Client: The target is a flavodoxin/nitric oxide synthase from Methanolacinia, possibly a single domain of it.

Target sequence: MKSLIVYHSETGNTRRVAEYIHEKTDSDIIELNPEKKYSRIGMYTSGIKRALMQQGDEIGISNIDLSNYDIVIIGTPVWGGHPTPVVNAGLGIIKEAKGKKAVAFATYRGSEGETLNILRKRLEDAGMNVLGAYGFSEKETEDSGKIDEMIKEAGL

Starting nanobody, numbered sequentially: QVQLQESGGGLVQPGGSLRLSCAASGSLSGNYIMGWYRQDPGKGRELVALIDDDGDTNYAGSVKGRFTISRDNAKNTVYLEMSSLKPEDTAVYYCNAFLYTSLSDFEQFWGQGTQVTVSS

Consultant: Every structure and binding effect we discuss is computed, not measured.

Client: What do p.Ser102Gly and p.Leu103Phe do together in CDR3?

Consultant: The pair is expected to help. Like the leucine, binder Phe103 lies against target Met43, Tyr44, Ile48 and Trp79 and forms a backbone hydrogen bond with Gly80. Gly102 only grazes the target, and binder Asp52 gains a salt bridge to target Lys49. A ring may fill this hydrophobic patch better, though neither mutation is isolated. This becomes the current lead.

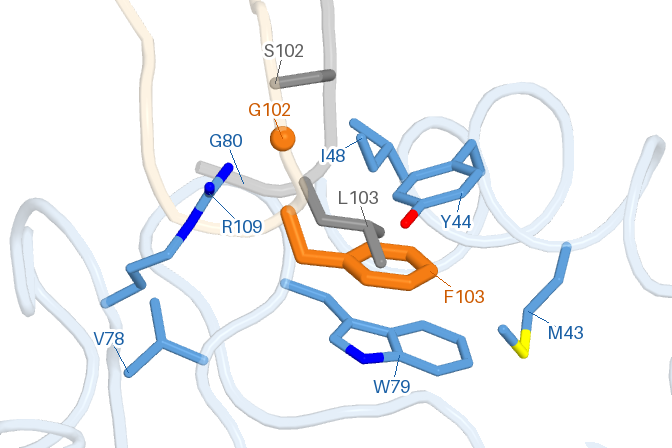
Mutations p.Ser102Gly and p.Leu103Phe near target Met43, Tyr44, Ile48 and Trp79, with old side chains gray, new ones orange and target residues blue. Here and below, any dashes link polar atoms that lie close in one sampled model; only those that persist from model to model count as bonds in the text.

Client: What about p.Gly102Phe in that loop?

Consultant: It underperforms the current lead in silico. The glycine brushes target Tyr44 and Ile48, whereas the ring finds no stable partner, and binder Phe103 loses target Ile48. Bulk here may disturb the loop, so glycine stays.

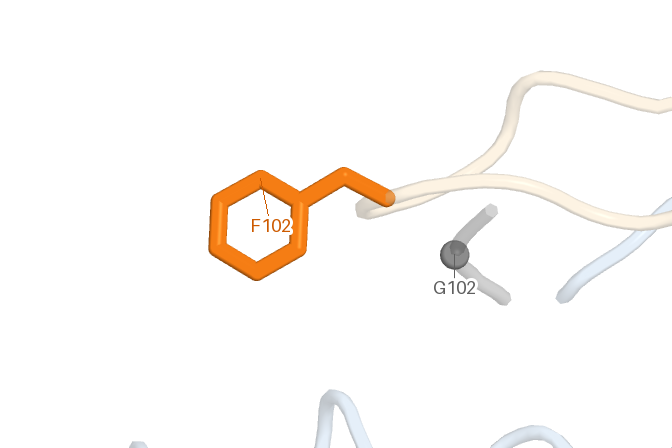
Mutation p.Gly102Phe, with the old binder overlaid on the new pose and no target residue near enough to draw.

Client: And p.Asp52Gly in CDR2 with p.Tyr100Lys in CDR3?

Consultant: This is expected to hurt badly, and no reliable pose emerges. In the current lead, binder Asp52 pairs with target Lys49, and binder Tyr100 rests on target Ile48. Removing the acid or putting a charge beside a hydrophobic residue could each be costly.

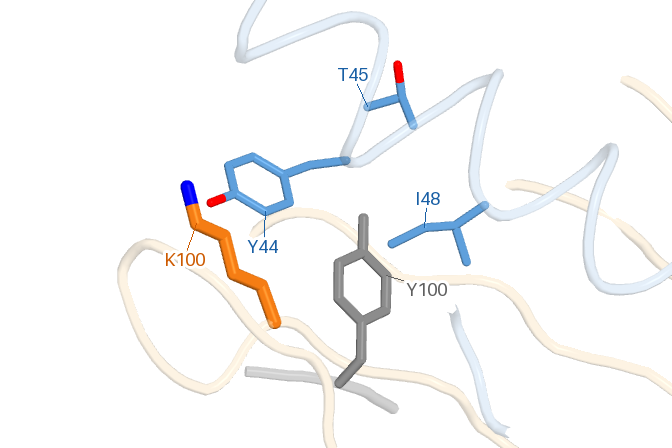
Mutation p.Tyr100Lys beside target Tyr44, Thr45 and Ile48.

Client: How does p.Asp52Val fare with p.Phe103Tyr?

Consultant: Far below the current lead in silico, with no trustworthy placement. Valine cannot form a salt bridge with target Lys49, and tyrosine brings a hydroxyl to the hydrophobic patch around target Met43 and Trp79. Either could be responsible.

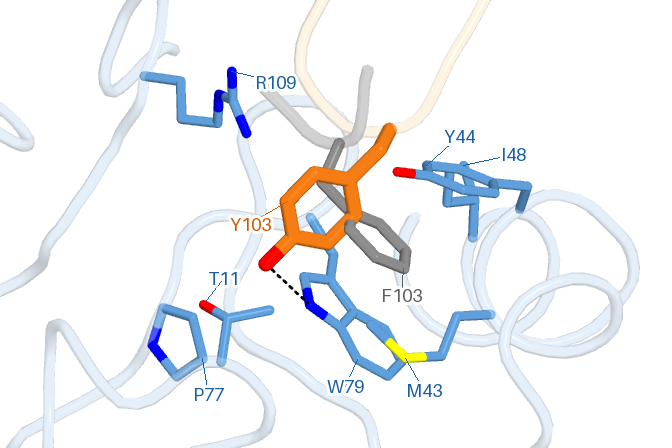
Mutation p.Phe103Tyr among target Met43, Tyr44, Ile48 and Trp79.

Client: What does p.Thr101Ser do in CDR3?

Consultant: It is expected to make little difference. Neither residue holds a lasting contact with the target, which may be why losing a methyl group goes unnoticed. The current lead keeps threonine.

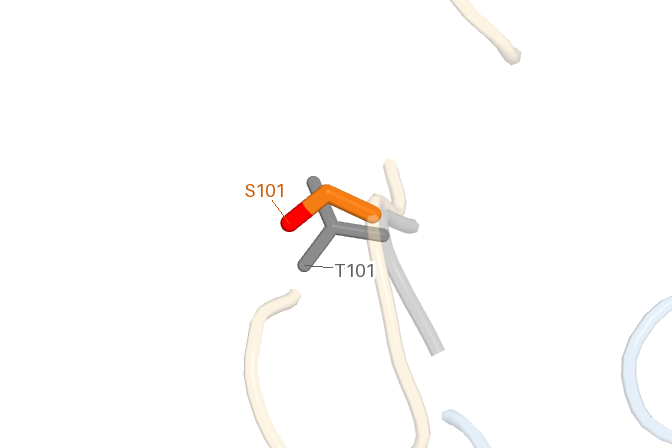
Mutation p.Thr101Ser, with the old binder overlaid on the new pose and no target residue within drawing range.

Client: And p.Phe103Val?

Consultant: That is expected to hurt. Valine keeps the backbone hydrogen bond to target Gly80 and still touches Tyr44, Ile48 and Trp79, but no longer reaches Met43. It seems too short to fill the patch, so phenylalanine stays.

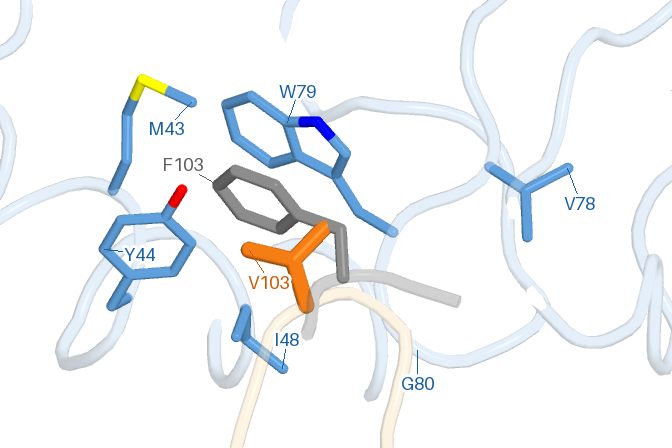
Mutation p.Phe103Val with target Met43, Tyr44, Ile48, Trp79 and Gly80.

Client: What about p.Ile33Phe in CDR1 with p.Asn58Ser in CDR2?

Consultant: This design outperforms the current lead in silico and replaces it. Binder Phe33 meets the same target residues as isoleucine: Ile48, Lys49 and Leu52. Binder Ser58 keeps target Met53 but gives up the asparagine's packing and hydrogen bond with Lys49. A broader ring may cover this helix better, but the credit belongs to the pair.

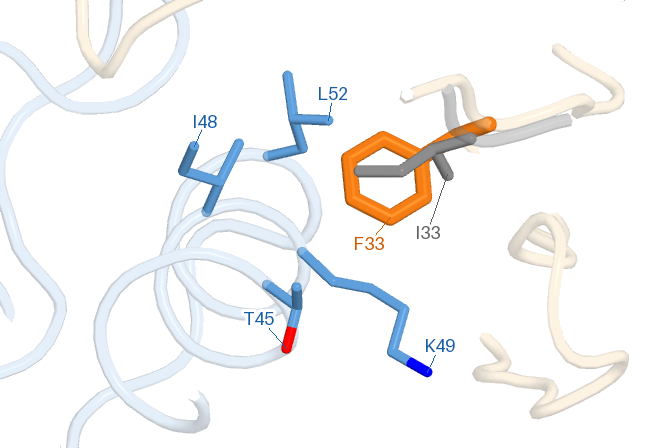
Mutation p.Ile33Phe against target Thr45, Ile48, Lys49 and Leu52.

Client: How about p.Ser58Asn with p.Phe106Leu in CDR3?

Consultant: It underperforms sharply in silico, leaving the pose uncertain. In the current lead, binder Ser58 touches target Met53, while binder Phe106 lies over target Gly80, Gly81 and Ser111. Glycines expose backbone that a flat ring can cover well. Since earlier leads accommodate Asn58, I suspect the lost ring, though this design cannot establish that.

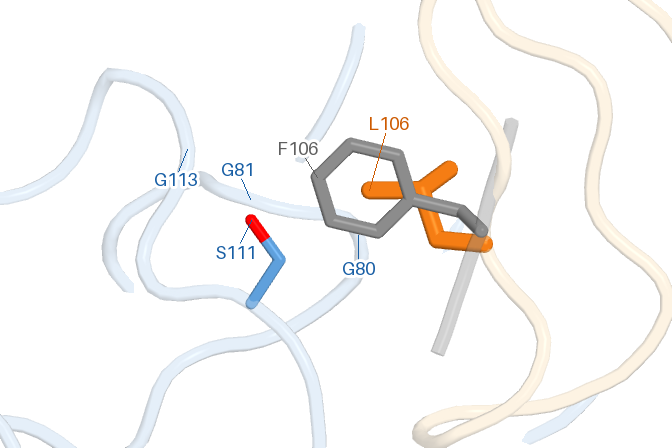
Mutation p.Phe106Leu near target Gly80, Gly81, Ser111 and Gly113.

Client: And p.Leu50Phe in CDR2 with p.Gly102Tyr?

Consultant: They are expected to hurt greatly, and the binder has no dependable position. In the current lead, binder Leu50 nestles against target Lys49, Leu52 and Met53, and binder Gly102 hydrogen-bonds through its backbone to target Tyr44. A ring could crowd either site, and phenylalanine at 102 already underperforms alone.

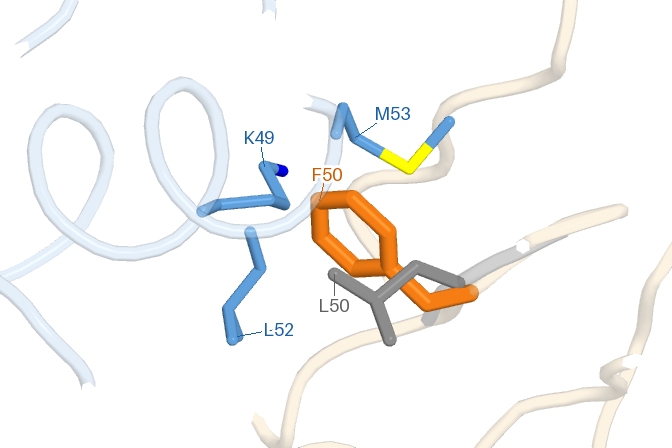
Mutation p.Leu50Phe, overlaid on the earlier design's pose, beside target Lys49, Leu52 and Met53.

Client: What happens with p.Tyr100Leu alone?

Consultant: It underperforms by a wide margin in silico, with no convincing pose. Binder Tyr100 sits against target Tyr44 and Ile48 in the current lead. Leucine is hydrophobic too, so the site probably needs something more specific, such as the ring's shape or its hydroxyl.

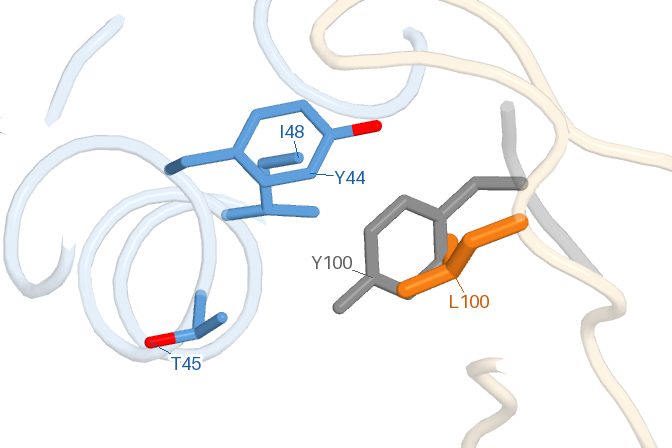
Mutation p.Tyr100Leu, overlaid on the earlier design's pose, near target Tyr44, Thr45 and Ile48.

Client: And p.Gly102Tyr with p.Asp105Ser, both in CDR3?

Consultant: Expect them to hurt substantially. Binder Tyr102 leans on target Arg109, replacing the glycine's backbone hydrogen bond to target Tyr44. Binder Asp105 has a salt bridge to target Arg109 and a hydrogen bond to the Gly110 backbone, whereas serine merely skims Gly110. The new packing apparently cannot make up for those polar links.

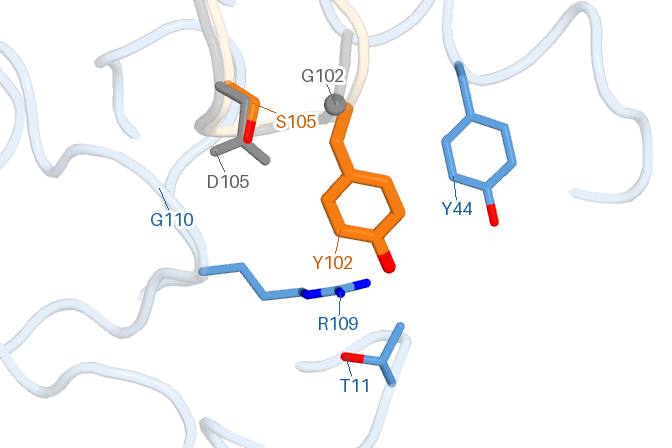
Mutations p.Gly102Tyr and p.Asp105Ser with target Tyr44, Arg109 and Gly110.

Client: What about p.Leu50Thr by itself?

Consultant: It is expected to hurt severely, and its placement is unresolved. Threonine is shorter and more polar than leucine, so it probably cannot reproduce the hydrophobic fit against target Leu52, Met53 and the carbon chain of Lys49.

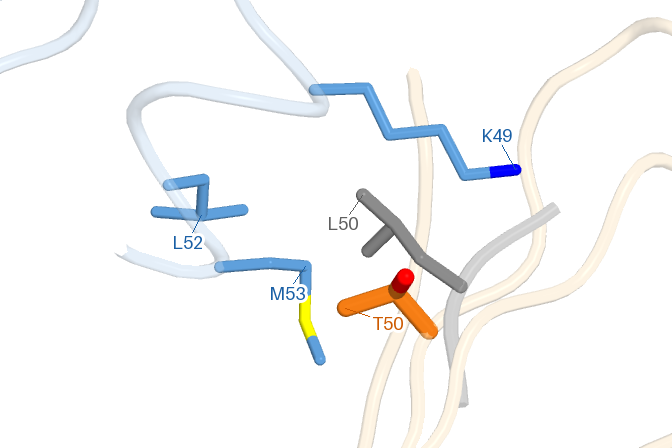
Mutation p.Leu50Thr beside target Lys49, Leu52 and Met53.

Client: How does p.Asp52Glu do with p.Phe103Tyr?

Consultant: The design underperforms heavily in silico and yields no reliable pose. Glutamate keeps the charge that pairs with target Lys49, but reaches farther. The hydroxyl at binder position 103 may again suit the Met43 and Trp79 patch of the target poorly. Both designs with that tyrosine also alter binder Asp52, so the causes remain entangled.

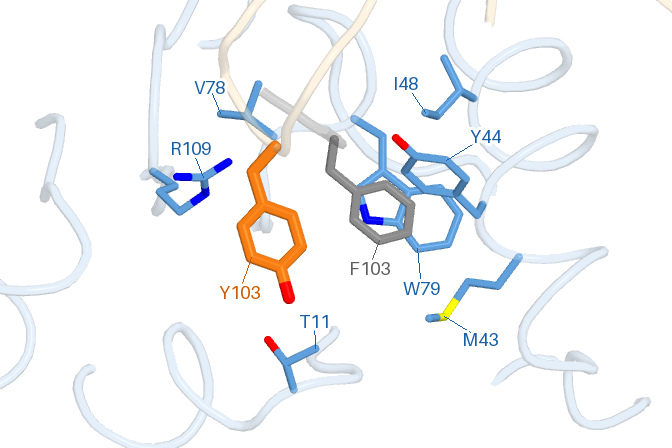
Mutation p.Phe103Tyr, overlaid on the earlier design's pose, among target Met43, Tyr44, Ile48 and Trp79.

Client: And p.Asn31Leu in CDR1 with p.Ser104His in CDR3?

Consultant: That combination is expected to hurt a great deal, with no credible placement. In the current lead, binder Asn31 only brushes target Tyr44. Binder Ser104, however, tucks against target Val78 and Tyr108 and hydrogen-bonds to the backbone of Arg109, Gly110 and Ser111. Histidine may be too large for that niche, although neither mutation appears alone.

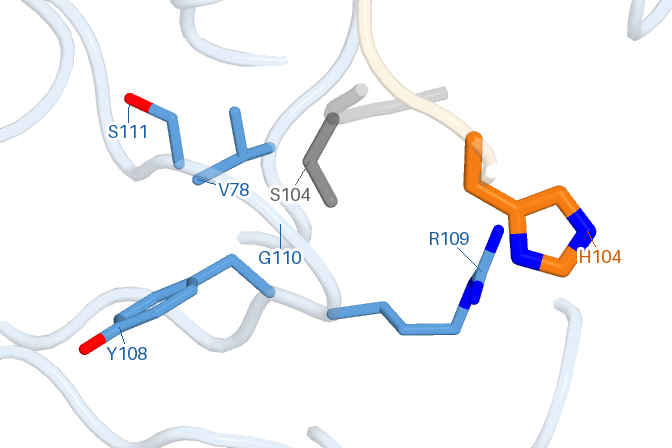
Mutation p.Ser104His, overlaid on the earlier design's pose, with target Val78, Tyr108, Arg109, Gly110 and Ser111.

Client: What does p.Thr101Trp do?

Consultant: It outperforms the current lead in silico and is carried forward. Both residues make a backbone hydrogen bond to target Tyr44, and the tryptophan adds no steady contact, so the contacts leave the gain unexplained.

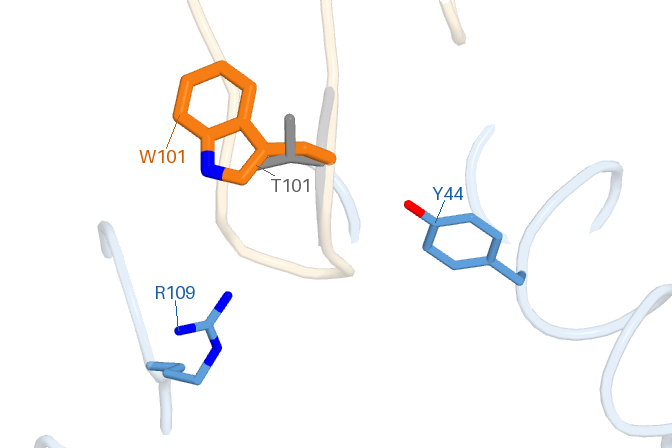
Mutation p.Thr101Trp near target Tyr44 and Arg109.

Client: And p.Phe98Leu in CDR3?

Consultant: It is expected to help, and becomes the current lead. Leucine keeps target Gly80 but lets go of Leu52. Binder Phe33 now packs against target Thr45, binder Tyr100 hydrogen-bonds to that threonine, and binder framework Tyr37 reaches target His82. Meanwhile, binder Asp52 loses its salt bridge to target Lys49, binder Gly102 its bond to target Tyr44, and binder Phe103 its contact with target Ile48. The smaller side chain may let the interface settle into a better overall fit.

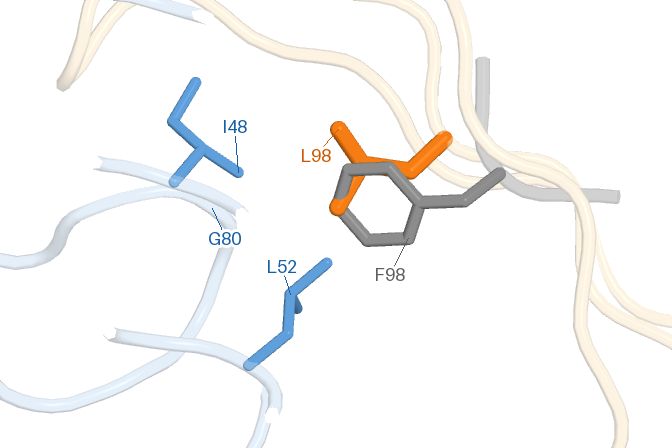
Mutation p.Phe98Leu with target Ile48, Leu52 and Gly80.

Client: How about p.Phe103Trp with p.Asp105Ser?

Consultant: In silico, it underperforms markedly. Binder Trp103 retains target Met43, Tyr44, Gly47 and Trp79, but loses Tyr38 and the backbone bond to Gly80. Binder Ser105 hardly reaches target Arg109, so that salt bridge goes, and binder Tyr37 leaves target His82. An oversized ring and a missing charge may both contribute.

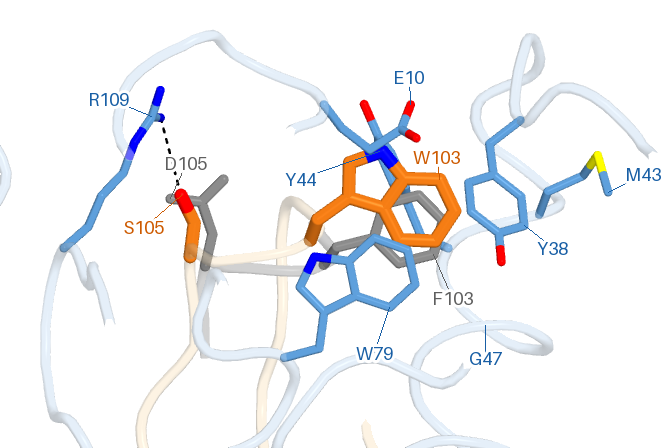
Mutations p.Phe103Trp and p.Asp105Ser with target Tyr38, Met43, Tyr44, Trp79 and Arg109.

Client: And p.Asp105Glu with p.Phe106Glu?

Consultant: These are expected to hurt considerably. Binder Glu105 preserves the salt bridge to target Arg109. Binder Glu106 hydrogen-bonds to the backbone of target Gly80 and Gly81, but loses the ring's packing on Val78, Gly81 and Ser111. Binder Phe103 also loses target Gly47 and its bond to Gly80, and binder Tyr37 loses target His82. With the salt bridge intact, replacing the ring with a charge looks the likelier cause.

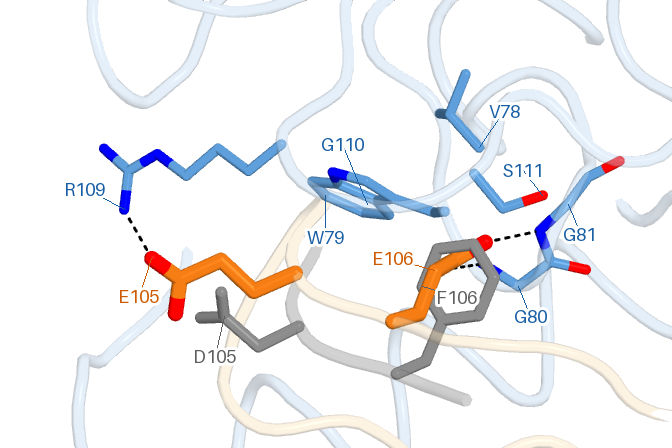
Mutations p.Asp105Glu and p.Phe106Glu with target Val78, Gly80, Gly81, Arg109 and Ser111.

Client: Which design comes out best overall?

Consultant: The one combining p.Ile33Phe, p.Asn58Ser, p.Phe98Leu, p.Thr101Trp, p.Ser102Gly and p.Leu103Phe. It far outperforms the starting nanobody in silico, and its interface is predicted with confidence.

Final sequence: QVQLQESGGGLVQPGGSLRLSCAASGSLSGNYFMGWYRQDPGKGRELVALIDDDGDTSYAGSVKGRFTISRDNAKNTVYLEMSSLKPEDTAVYYCNALLYWGFSDFEQFWGQGTQVTVSS

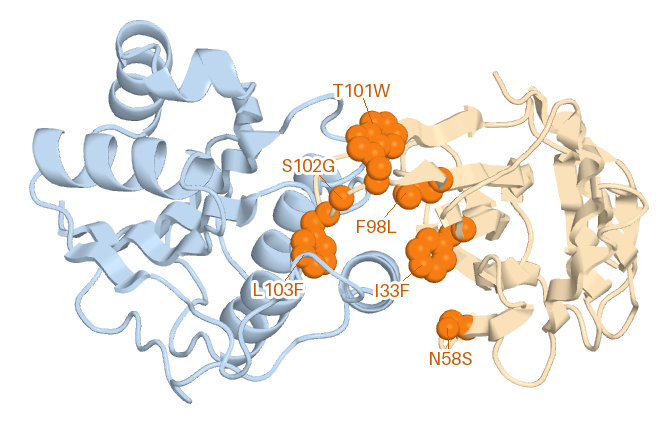
The whole final complex, with the target pale blue, the binder pale orange and side chains that differ from the start as orange spheres.

Client: So what does this target want from a binder?

Consultant: The predictions favor well-fitted hydrophobic side chains along the target's helical stretch from Met43 to Met53 and the loop around Gly80. Binder Phe103 fills the patch at target Met43, Tyr44 and Trp79, while binder Tyr100 offers a ring and a hydroxyl near target Tyr44, Thr45 and Ile48. Binder Phe33 and Leu50 cover the helix around target Leu52, with binder Ser58 beside target Met53. Binder Phe106 lies over the target's glycines, next to a leucine at binder position 98.

At the target's Arg109 loop, they favor a small hydrogen-bonding residue at binder 104 and an acid at 105. The evidence for those positions, and for 33, 58 and 106, comes from paired mutations. Tryptophan is favored at binder 101 for unclear reasons, and glycine at 102.

Single mutations argue against shrinking binder Phe103 to valine, replacing Tyr100 with leucine, making Leu50 small and polar, or putting a ring at 102. Paired mutations also counsel against enlarging Phe103, removing the ring at 106 or changing Asp52, although the best design manages without that residue's salt bridge. Throughout, the predictions favor overall fit above any one added polar contact.